# Editing an antibody against DhaM

The target is the PTS EIIA type-4 domain of DhaM, the phosphoryl donor subunit of PEP-dependent dihydroxyacetone kinase from Klebsiella michiganensis.

Target sequence: MVNLVIVSHSARLGEGVGELARQMLMNDGCKLAIAAGIDDPASPIGTDPIKVMEAIESVADADHILVMMDIGSALLSAETALDLLDPAIAAKVRLCAAPLVEGTLAATVSAAAGAGIDKVIEDAMNALEAKRVQL

Starting Fv, numbered sequentially along each chain: VH: EVQLVQSGAEVKKPGSSVKVSCKASGGFFNYNPFSWVRQAPGQGLEWMGVIFPFDGVTNYAQKFQGRVTITADESTSTAYMELSSLRSEDTAVYYCARGPLVVTSGAALVYWGQGTLVTVSS VL: NFMLTQPHSVSESPGKTVTISCTRSSGSILKYPVQWYQQRPGSAPTTVIYDNDERPSGVPDRFSGSIDSSSNSASLTISGLKTEDEADYYCQSREPGGSGAVFGGGTKLTVL

A model of the two together, with the target as the first chain:
């Protein structure tokens, strides 16, 4: 069982990606959590490693947790969250370099179908090809 | 064909500053972080810091905090490392490096510059 | 702080296999992926392994990386040794708390 976490500098982008991903879920095949933006109205754009840690913990009842990220220092926040997590949970976490939107959608479909972590990552990383073929 | 070309060797006096440049070609300048690593004569590699050009976020090794500034200029496709308050133990070859084109770890380095010798003579 | 401990030197004959170890002093190696760099005398480093076992383009498959959670260590294995493999090899891993990366002390490989 693979659960997903969406990390983004923008709360609105993270929620939008989550909305699309949830429409791909016909059953409770995987859980999805969002860690996006900063709780500061003056500077809302950014990533918060505490939010990332809490999102991972909220979906930790799985064999693996796959973290999807937008660009820039989101990777640093995700790595900081791994440092803060209980080692048993952290050992189940994989960070994915796939593009946020299409990668999350492909990962969600794959995870909901019961695919193992390596297949879910492969499908997420191949999301560009699926879109390219439609053009 | 990602390439990193650094500025030439410098000789500096103690207490001064040095600014080393790293011009990138190939790939997209904003997609990958730039890291700076140094190597003193006869010694191993030492990580100094990183910049993520997209959002300007930096992270520096504690040893260099307050003395190092890493910047990036997209218009010239160039990253910079400035080290101030130079001491003789700062004599080293300074390398810039970048991670893989698809970022999988913040610490992973795949593309390396040729290195810049900075000599601090006193 | 943590340390990455490597043997100071290793040697082996051409065509044989060598393994270079890298032991992390604190924090689980499972949390902190390991990179391996090759540096020939007078040259910049090049990367032979990243993310524990990934090879950059152009690195031959006789270079391989692995980790062992029970010993909290990583290994670089070079099979079919060639004389051009004679170099210094550094492991590297991330420091906790996002403060950066740490390199091992380096291992000098001699091919006899």
């Amino acid at each position: 069982m693979v659960n997903l976490v969406i990390v983004s500098h923008s709360a609105r982008l993270g929620e939008g990606v989550g909305e699309l991903a949830r429409q791909m879920l016909m059953n409770d095949g995987c859980k999805l959590a969002i860690a996006a933006g900063i709780d500061d109205p003056a500077s809302p754009i950014g990533t918060d490693p505490i939010k990332v840690m809490e999102a991972i913990e909220s979906v930790a009842d799985a064999d693996h947790i796959l973290v999807m990220m937008d660009i820039g220092s989101a990777l640093l926040s995700a790595e900081t969250a791994l440092d803060l997590l209980d080692p048993a949970i952290a050992a189940k976490v994989r960070l994915c370099a796939a593009p946020l939107v299409e990668g999350t959608l492909a990962a969600t479909v794959s995870a909901a179908a019961g695919a193992g972590i390596d297949k879910v990552i492969e499908d997420a990383m191949n999301a560009l090809e699926a879109k390219r073929v439609q053009l | 064909e990602v390439q990193l070309v650094q500025s030439g060797a410098e000789v500096k006096k103690p207490g001064s500053s040095v600014k080393v440049s790293c011009k990138a070609s190939g790939g997209f300048f904003n997609y990958n972080p730039f890291s700076w690593v140094r190597q003193a004569p006869g010694q191993g590699l030492e990580w100094m810091g990183v910049i993520f050009p997209f959002d300007g976020v930096t992270n520096y090794a504690q040893k260099f905090q307050g003395r190092v500034t890493i910047t990036a200029d997209e218009s010239t496709s160039t990253a910079y490392m400035e080290l101030s308050s130079l001491r003789s133990e700062d004599t080293a070859v300074y390398y810039c490096a970048r991670g893989p084109l698809v970022v999988t770890s913040g610490a992973a380095l795949v593309y390396w510059g040729q290195g810049t010798l900075v000599t601090v003579s006193s | 702080n943590f340390m990455l401990t490597q043997p100071h030197s290793v040697s082996e004959s051409p065509g044989k296999t060598v393994t270079i170890s890298c032991t992390r002093s604190s924090g689980s190696i499972l949390k902190y992926p390991v990179q391996w760099y090759q540096q020939r005398p007078g040259s910049a480093p090049t990367t032979v392994i990243y993310d524990n076992d990934e090879r950059p383009s152009g690195v031959p498959d006789r270079f391989s990386g692995s980790i062992d959670s029970s010993s909290n260590s990583a290994s670089l294995t070079i099979s079919g040794l060639k004389t051009e493999d004679e170099a210094d090899y550094y492991c590297q891993s991330r420091e906790p708390g996002g403060s950066g990366a740490v390199f091992g002390g380096g291992t000098k490989l001699t091919v006899l």

All structures and binding outcomes here are computer predictions, not measurements.

## The VH loops

Round 1 combines VH N30G, G99V and V110A. If these edits are made, binding is likely to be poorer. Neither design can be placed reliably on the target, so contacts offer no explanation. The starting Fv remains the reference, meaning the best design so far.

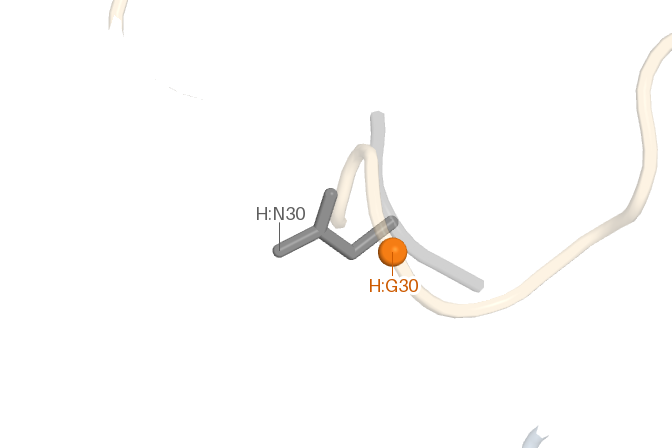
VH N30G, with the old side chain gray and the new orange; target residues, blue in close-ups, are too distant to appear. The close-ups each come from a single predicted structure, whose polar contacts are dashed; only those that persist from model to model count as bonds in the text.

Round 2 tries VH V57Q, V102Y and G106A. Once they are in place, binding is expected to increase. A definite pose emerges: VH Q57 rests against target S73, VH Y102 meets target M125, and the VH A106 backbone hydrogen-bonds to target E79. No single edit can take the credit, and all three enter the reference.

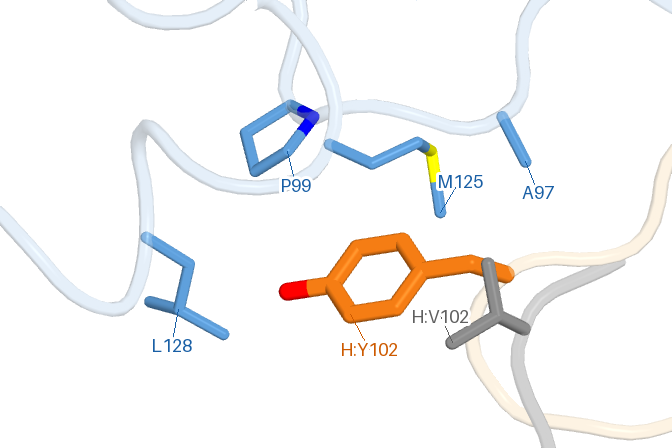
VH V102Y with target A97, P99, M125 and L128.

## Along the target's G72 to D83 stretch

Round 3 makes VH F52R with VL K31F and R94K. On this prediction, binding would be far weaker. In the reference, VH F52 covers target G72, S73 and L76, VL K31 grazes target A90, and VL R94 forms salt bridges with target E79 and D83. The variant has no dependable pose and is dropped. A charge beside leucine, or lysine's poorer ability to span two acids, could be responsible.

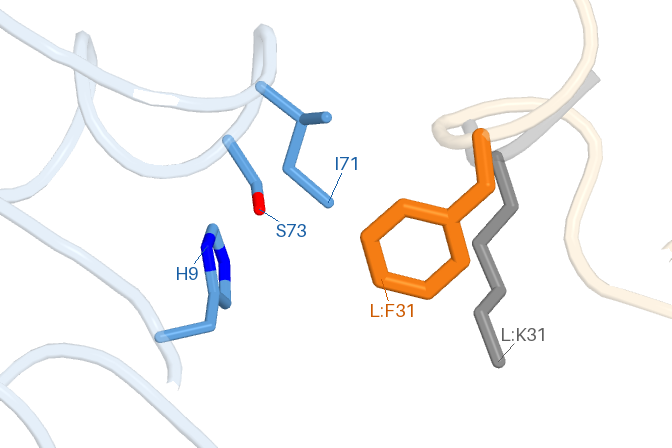
VL K31F with target H9, I71 and S73, the old binder laid onto the new pose.

Round 4 brings VH F52T, V103G and S105N. One would expect this variant to bind about as tightly as the reference, which stays. Threonine reaches the same target residues as VH F52, suggesting that the ring is dispensable here. VH G103 and N105 have less contact with target L75 and E79, respectively, but new packing from VH T104 against target L95 and C96 may compensate.

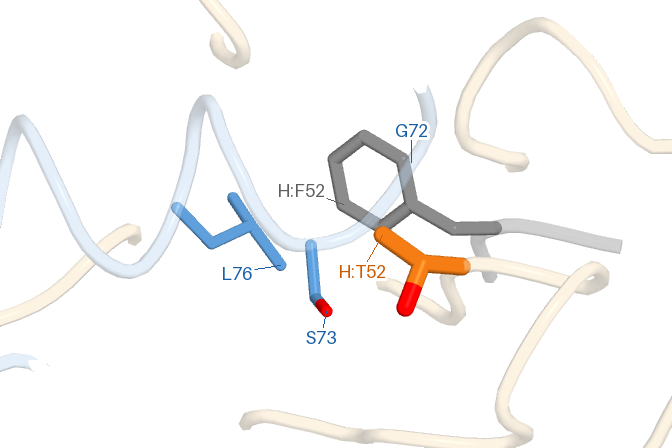
VH F52T with target G72, S73 and L76.

## CDR-H3 and the surrounding loops

Round 5 pairs VH V103T with T104R. Edited this way, the Fv is predicted to bind more strongly, and it becomes the reference. VH T103 only skims target L75, where valine sat snugly, and VH A106 takes up that contact. VH R104 presses against target L95, which threonine merely brushed. Arginine's long hydrocarbon stem may help, though the two edits are not separated.

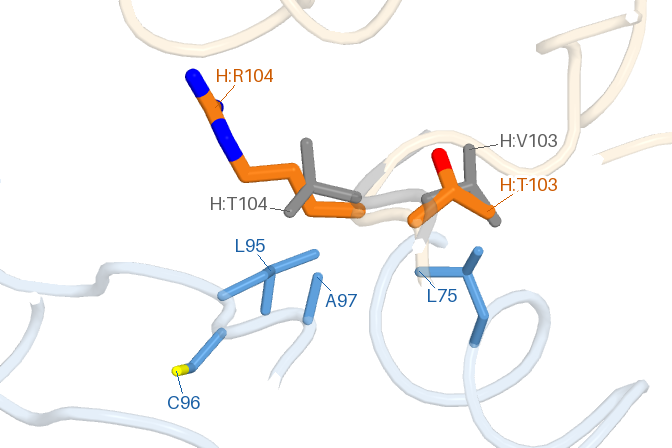
VH V103T and T104R with target L75, L95, C96 and A97.

Round 6 tests VH N30G alone. If it is made, binding is likely to be comparable. Neither residue keeps in touch with the target. Elsewhere, VH D55 gains packing with target H9, while VL R94 loses its salt bridge to target E79. The edit is not kept.

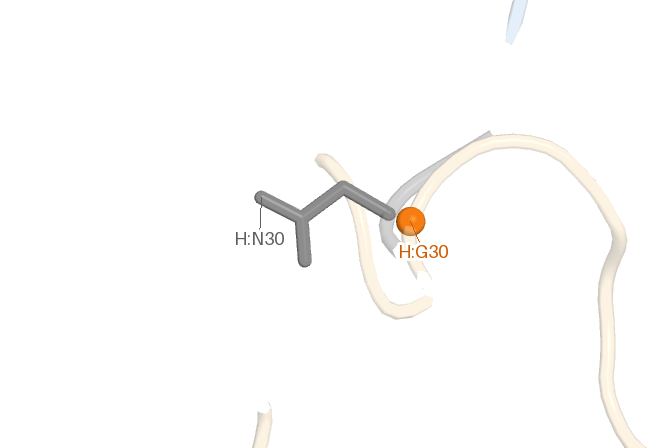
VH N30G, with no target residue near enough to draw.

Round 7 introduces VH F52I, D55G and S105F. With these in place, binding is expected to fall sharply. Glycine cannot reproduce the side-chain hydrogen bonding of VH D55, which engages target H9 and S73, and phenylalanine may crowd target E79. Both explanations are tentative because the new pose is uncertain. The reference stands.

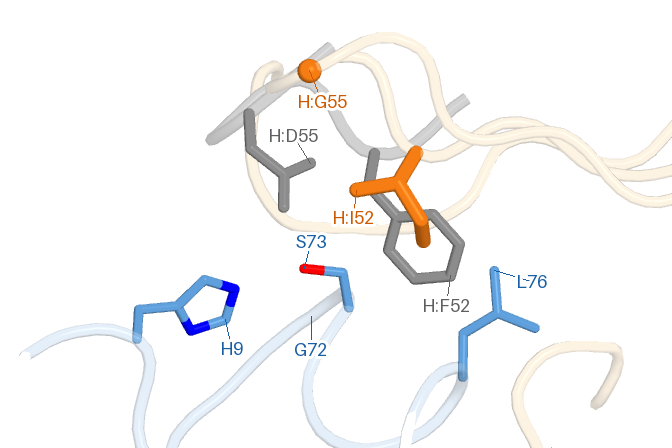
VH F52I and D55G with target H9, G72, S73 and L76.

Round 8 is VH L101Y, which on this prediction would make binding little different. Neither side chain engages the target consistently. VH N59 picks up target L76 and VL Y32 hydrogen-bonds to target D83, but the variant does not replace the reference.

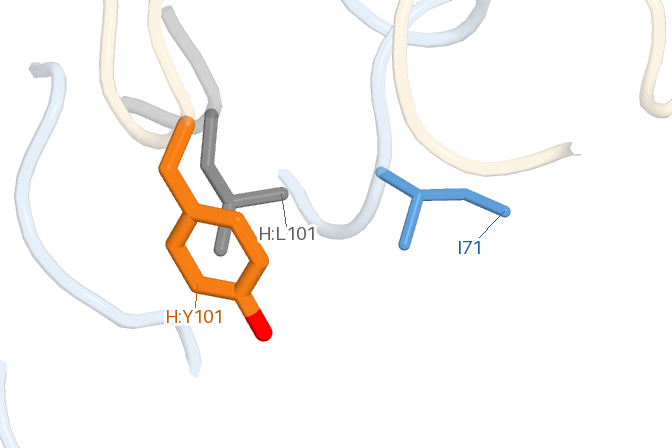
VH L101Y with target I71.

Round 9 joins VH L101G and T103V to VL K31R. One would expect much weaker binding, and the edits are discarded. VL K31 lies against target L82 in the reference and hydrogen-bonds to its backbone, while the variant has no convincing placement. Arginine may fit that spot poorly, or glycine may make CDR-H3 too flexible.

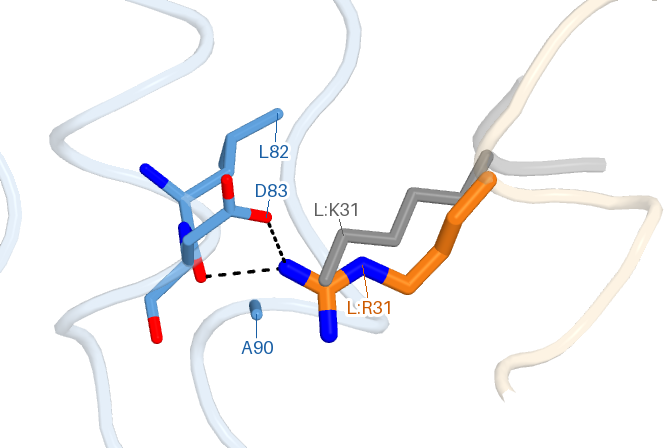
VL K31R with target L82, D83 and A90.

## CDR-H3 beside target E79 and L95

Round 10 makes only VH A106H. So edited, the Fv is predicted to bind more strongly, giving a new reference. Histidine retains alanine's contact with target L75 and its backbone hydrogen bond to target E79. It adds packing against target L76 and E79, plus another hydrogen bond to that acid. A ring with polar nitrogens plausibly suits this partly greasy, partly charged patch in this pose.

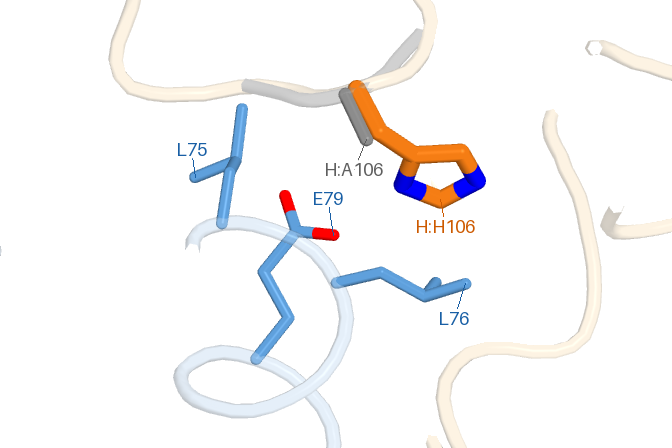
VH A106H with target L75, L76 and E79.

Round 11 couples VH R104V with VL E95R. If both are made, binding is likely to be similar, so neither is carried forward. VH V104 keeps the contact with target L95 and adds C96 and A97, hinting that a positive charge is unnecessary there. VL position 95 only brushes target D83, whichever charge it carries.

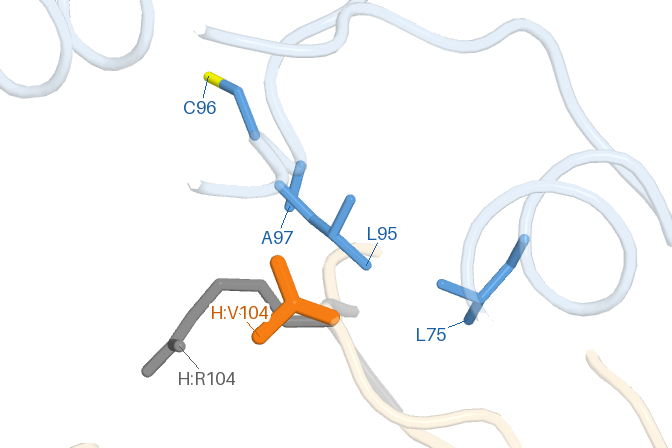
VH R104V with target L75, L95, C96 and A97.

Round 12 tries VH Y102L and R104Y with VL K31W. Once they are included, binding is expected to decrease greatly. The replaced residues touch target A97 and P99, L95, and L82, respectively. Bulky rings may not fit at the latter two sites, but there is no trustworthy pose to check. The reference is unchanged.

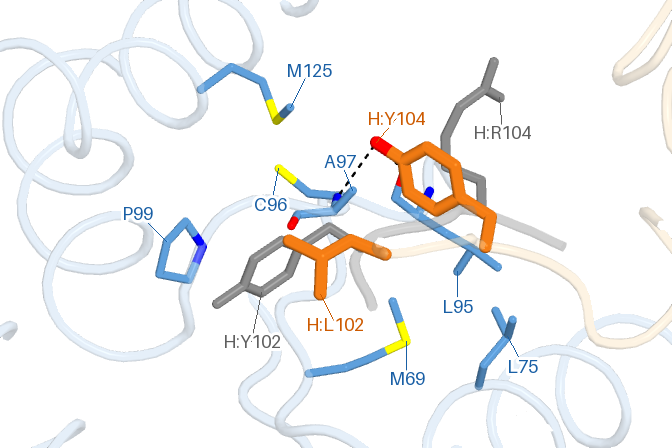
VH Y102L and R104Y with target residues including L95, A97, P99 and M125.

## CDR-H2 and CDR-H3 together

Round 13 restores three starting residues through VH Q57V, Y102V and H106G. On this prediction, binding would be stronger, and the variant becomes the reference. The pose shifts. Where tyrosine lay against target A97 and P99, VH V102 nestles among target C96, I121 and M125. VH L101 gains a backbone-to-backbone hydrogen bond with target A97, and VH F28 reaches target L128.

VH V57 still touches target S73, while VH G106 keeps just the backbone bond to target E79. Smaller side chains may let CDR-H3 settle along the target's strand, outweighing the lost histidine contacts.

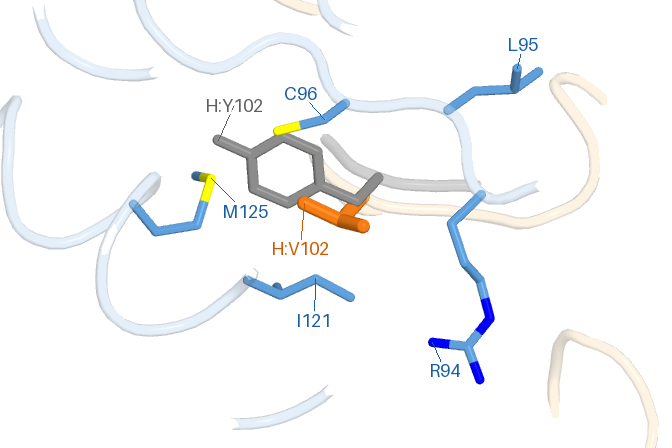
VH Y102V with target R94, L95, C96, I121 and M125, the old binder laid onto the new pose.

Round 14 combines VH F52Q and S105Y. One would expect this variant to bind far more weakly, and it is set aside. In the reference, VH F52 spans target G72, S73, L75 and L76, and VH S105 lightly touches target E79. The variant's pose is unresolved, but glutamine may be too polar for the leucines, or tyrosine too large for serine's place.

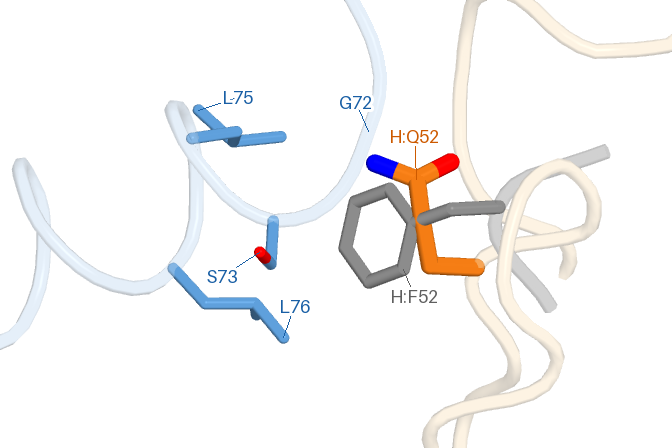
VH F52Q with target G72, S73, L75 and L76.

## The whole interface

The best design comes from round 13: VH: EVQLVQSGAEVKKPGSSVKVSCKASGGFFNYNPFSWVRQAPGQGLEWMGVIFPFDGVTNYAQKFQGRVTITADESTSTAYMELSSLRSEDTAVYYCARGPLVTRSGAALVYWGQGTLVTVSS VL: NFMLTQPHSVSESPGKTVTISCTRSSGSILKYPVQWYQQRPGSAPTTVIYDNDERPSGVPDRFSGSIDSSSNSASLTISGLKTEDEADYYCQSREPGGSGAVFGGGTKLTVL

It differs from the start only by VH V103T and T104R, yet its predicted binding is far better. The modelled interface carries moderate confidence.

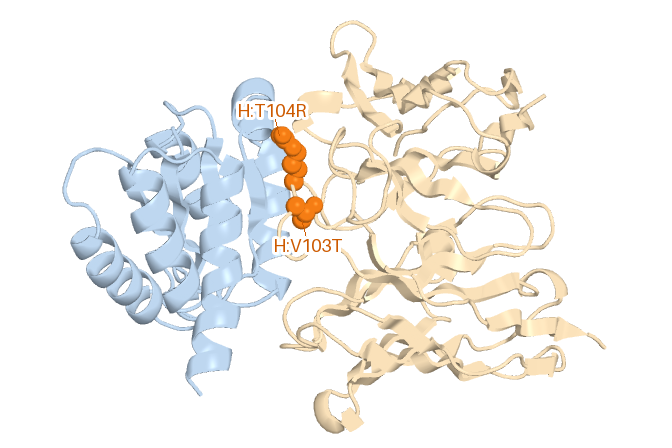
The final complex, with the target pale blue, the binder pale orange and side chains that differ from the start as orange spheres.

The predictions favor a CDR-H3 that pairs backbone to backbone with target A97 and L95, through VH L101 and T103. In this pose, a compact hydrophobic residue at VH 102 fits against target C96, I121 and M125, and glycine suffices at VH 106. VH R104 hydrogen-bonds to the target A91 backbone despite the like charge of nearby target R94, although valine appears tolerable in the earlier pose.

Around that loop, they favor a side chain at VH 52 that can pack against the target's leucines, a hydrogen-bonding VH D55 for target S73, and aromatic VH F28 and Y31 over target L128. VL R94 supplies positive charge to target E79 and D83, while VL K31 reaches the backbone of target D83 and L85.

They disfavor combinations that replace VL K31, put an aromatic ring at VH 105, or place arginine or glutamine at VH 52. Each of those warnings comes from grouped edits, so the individual culprits remain uncertain.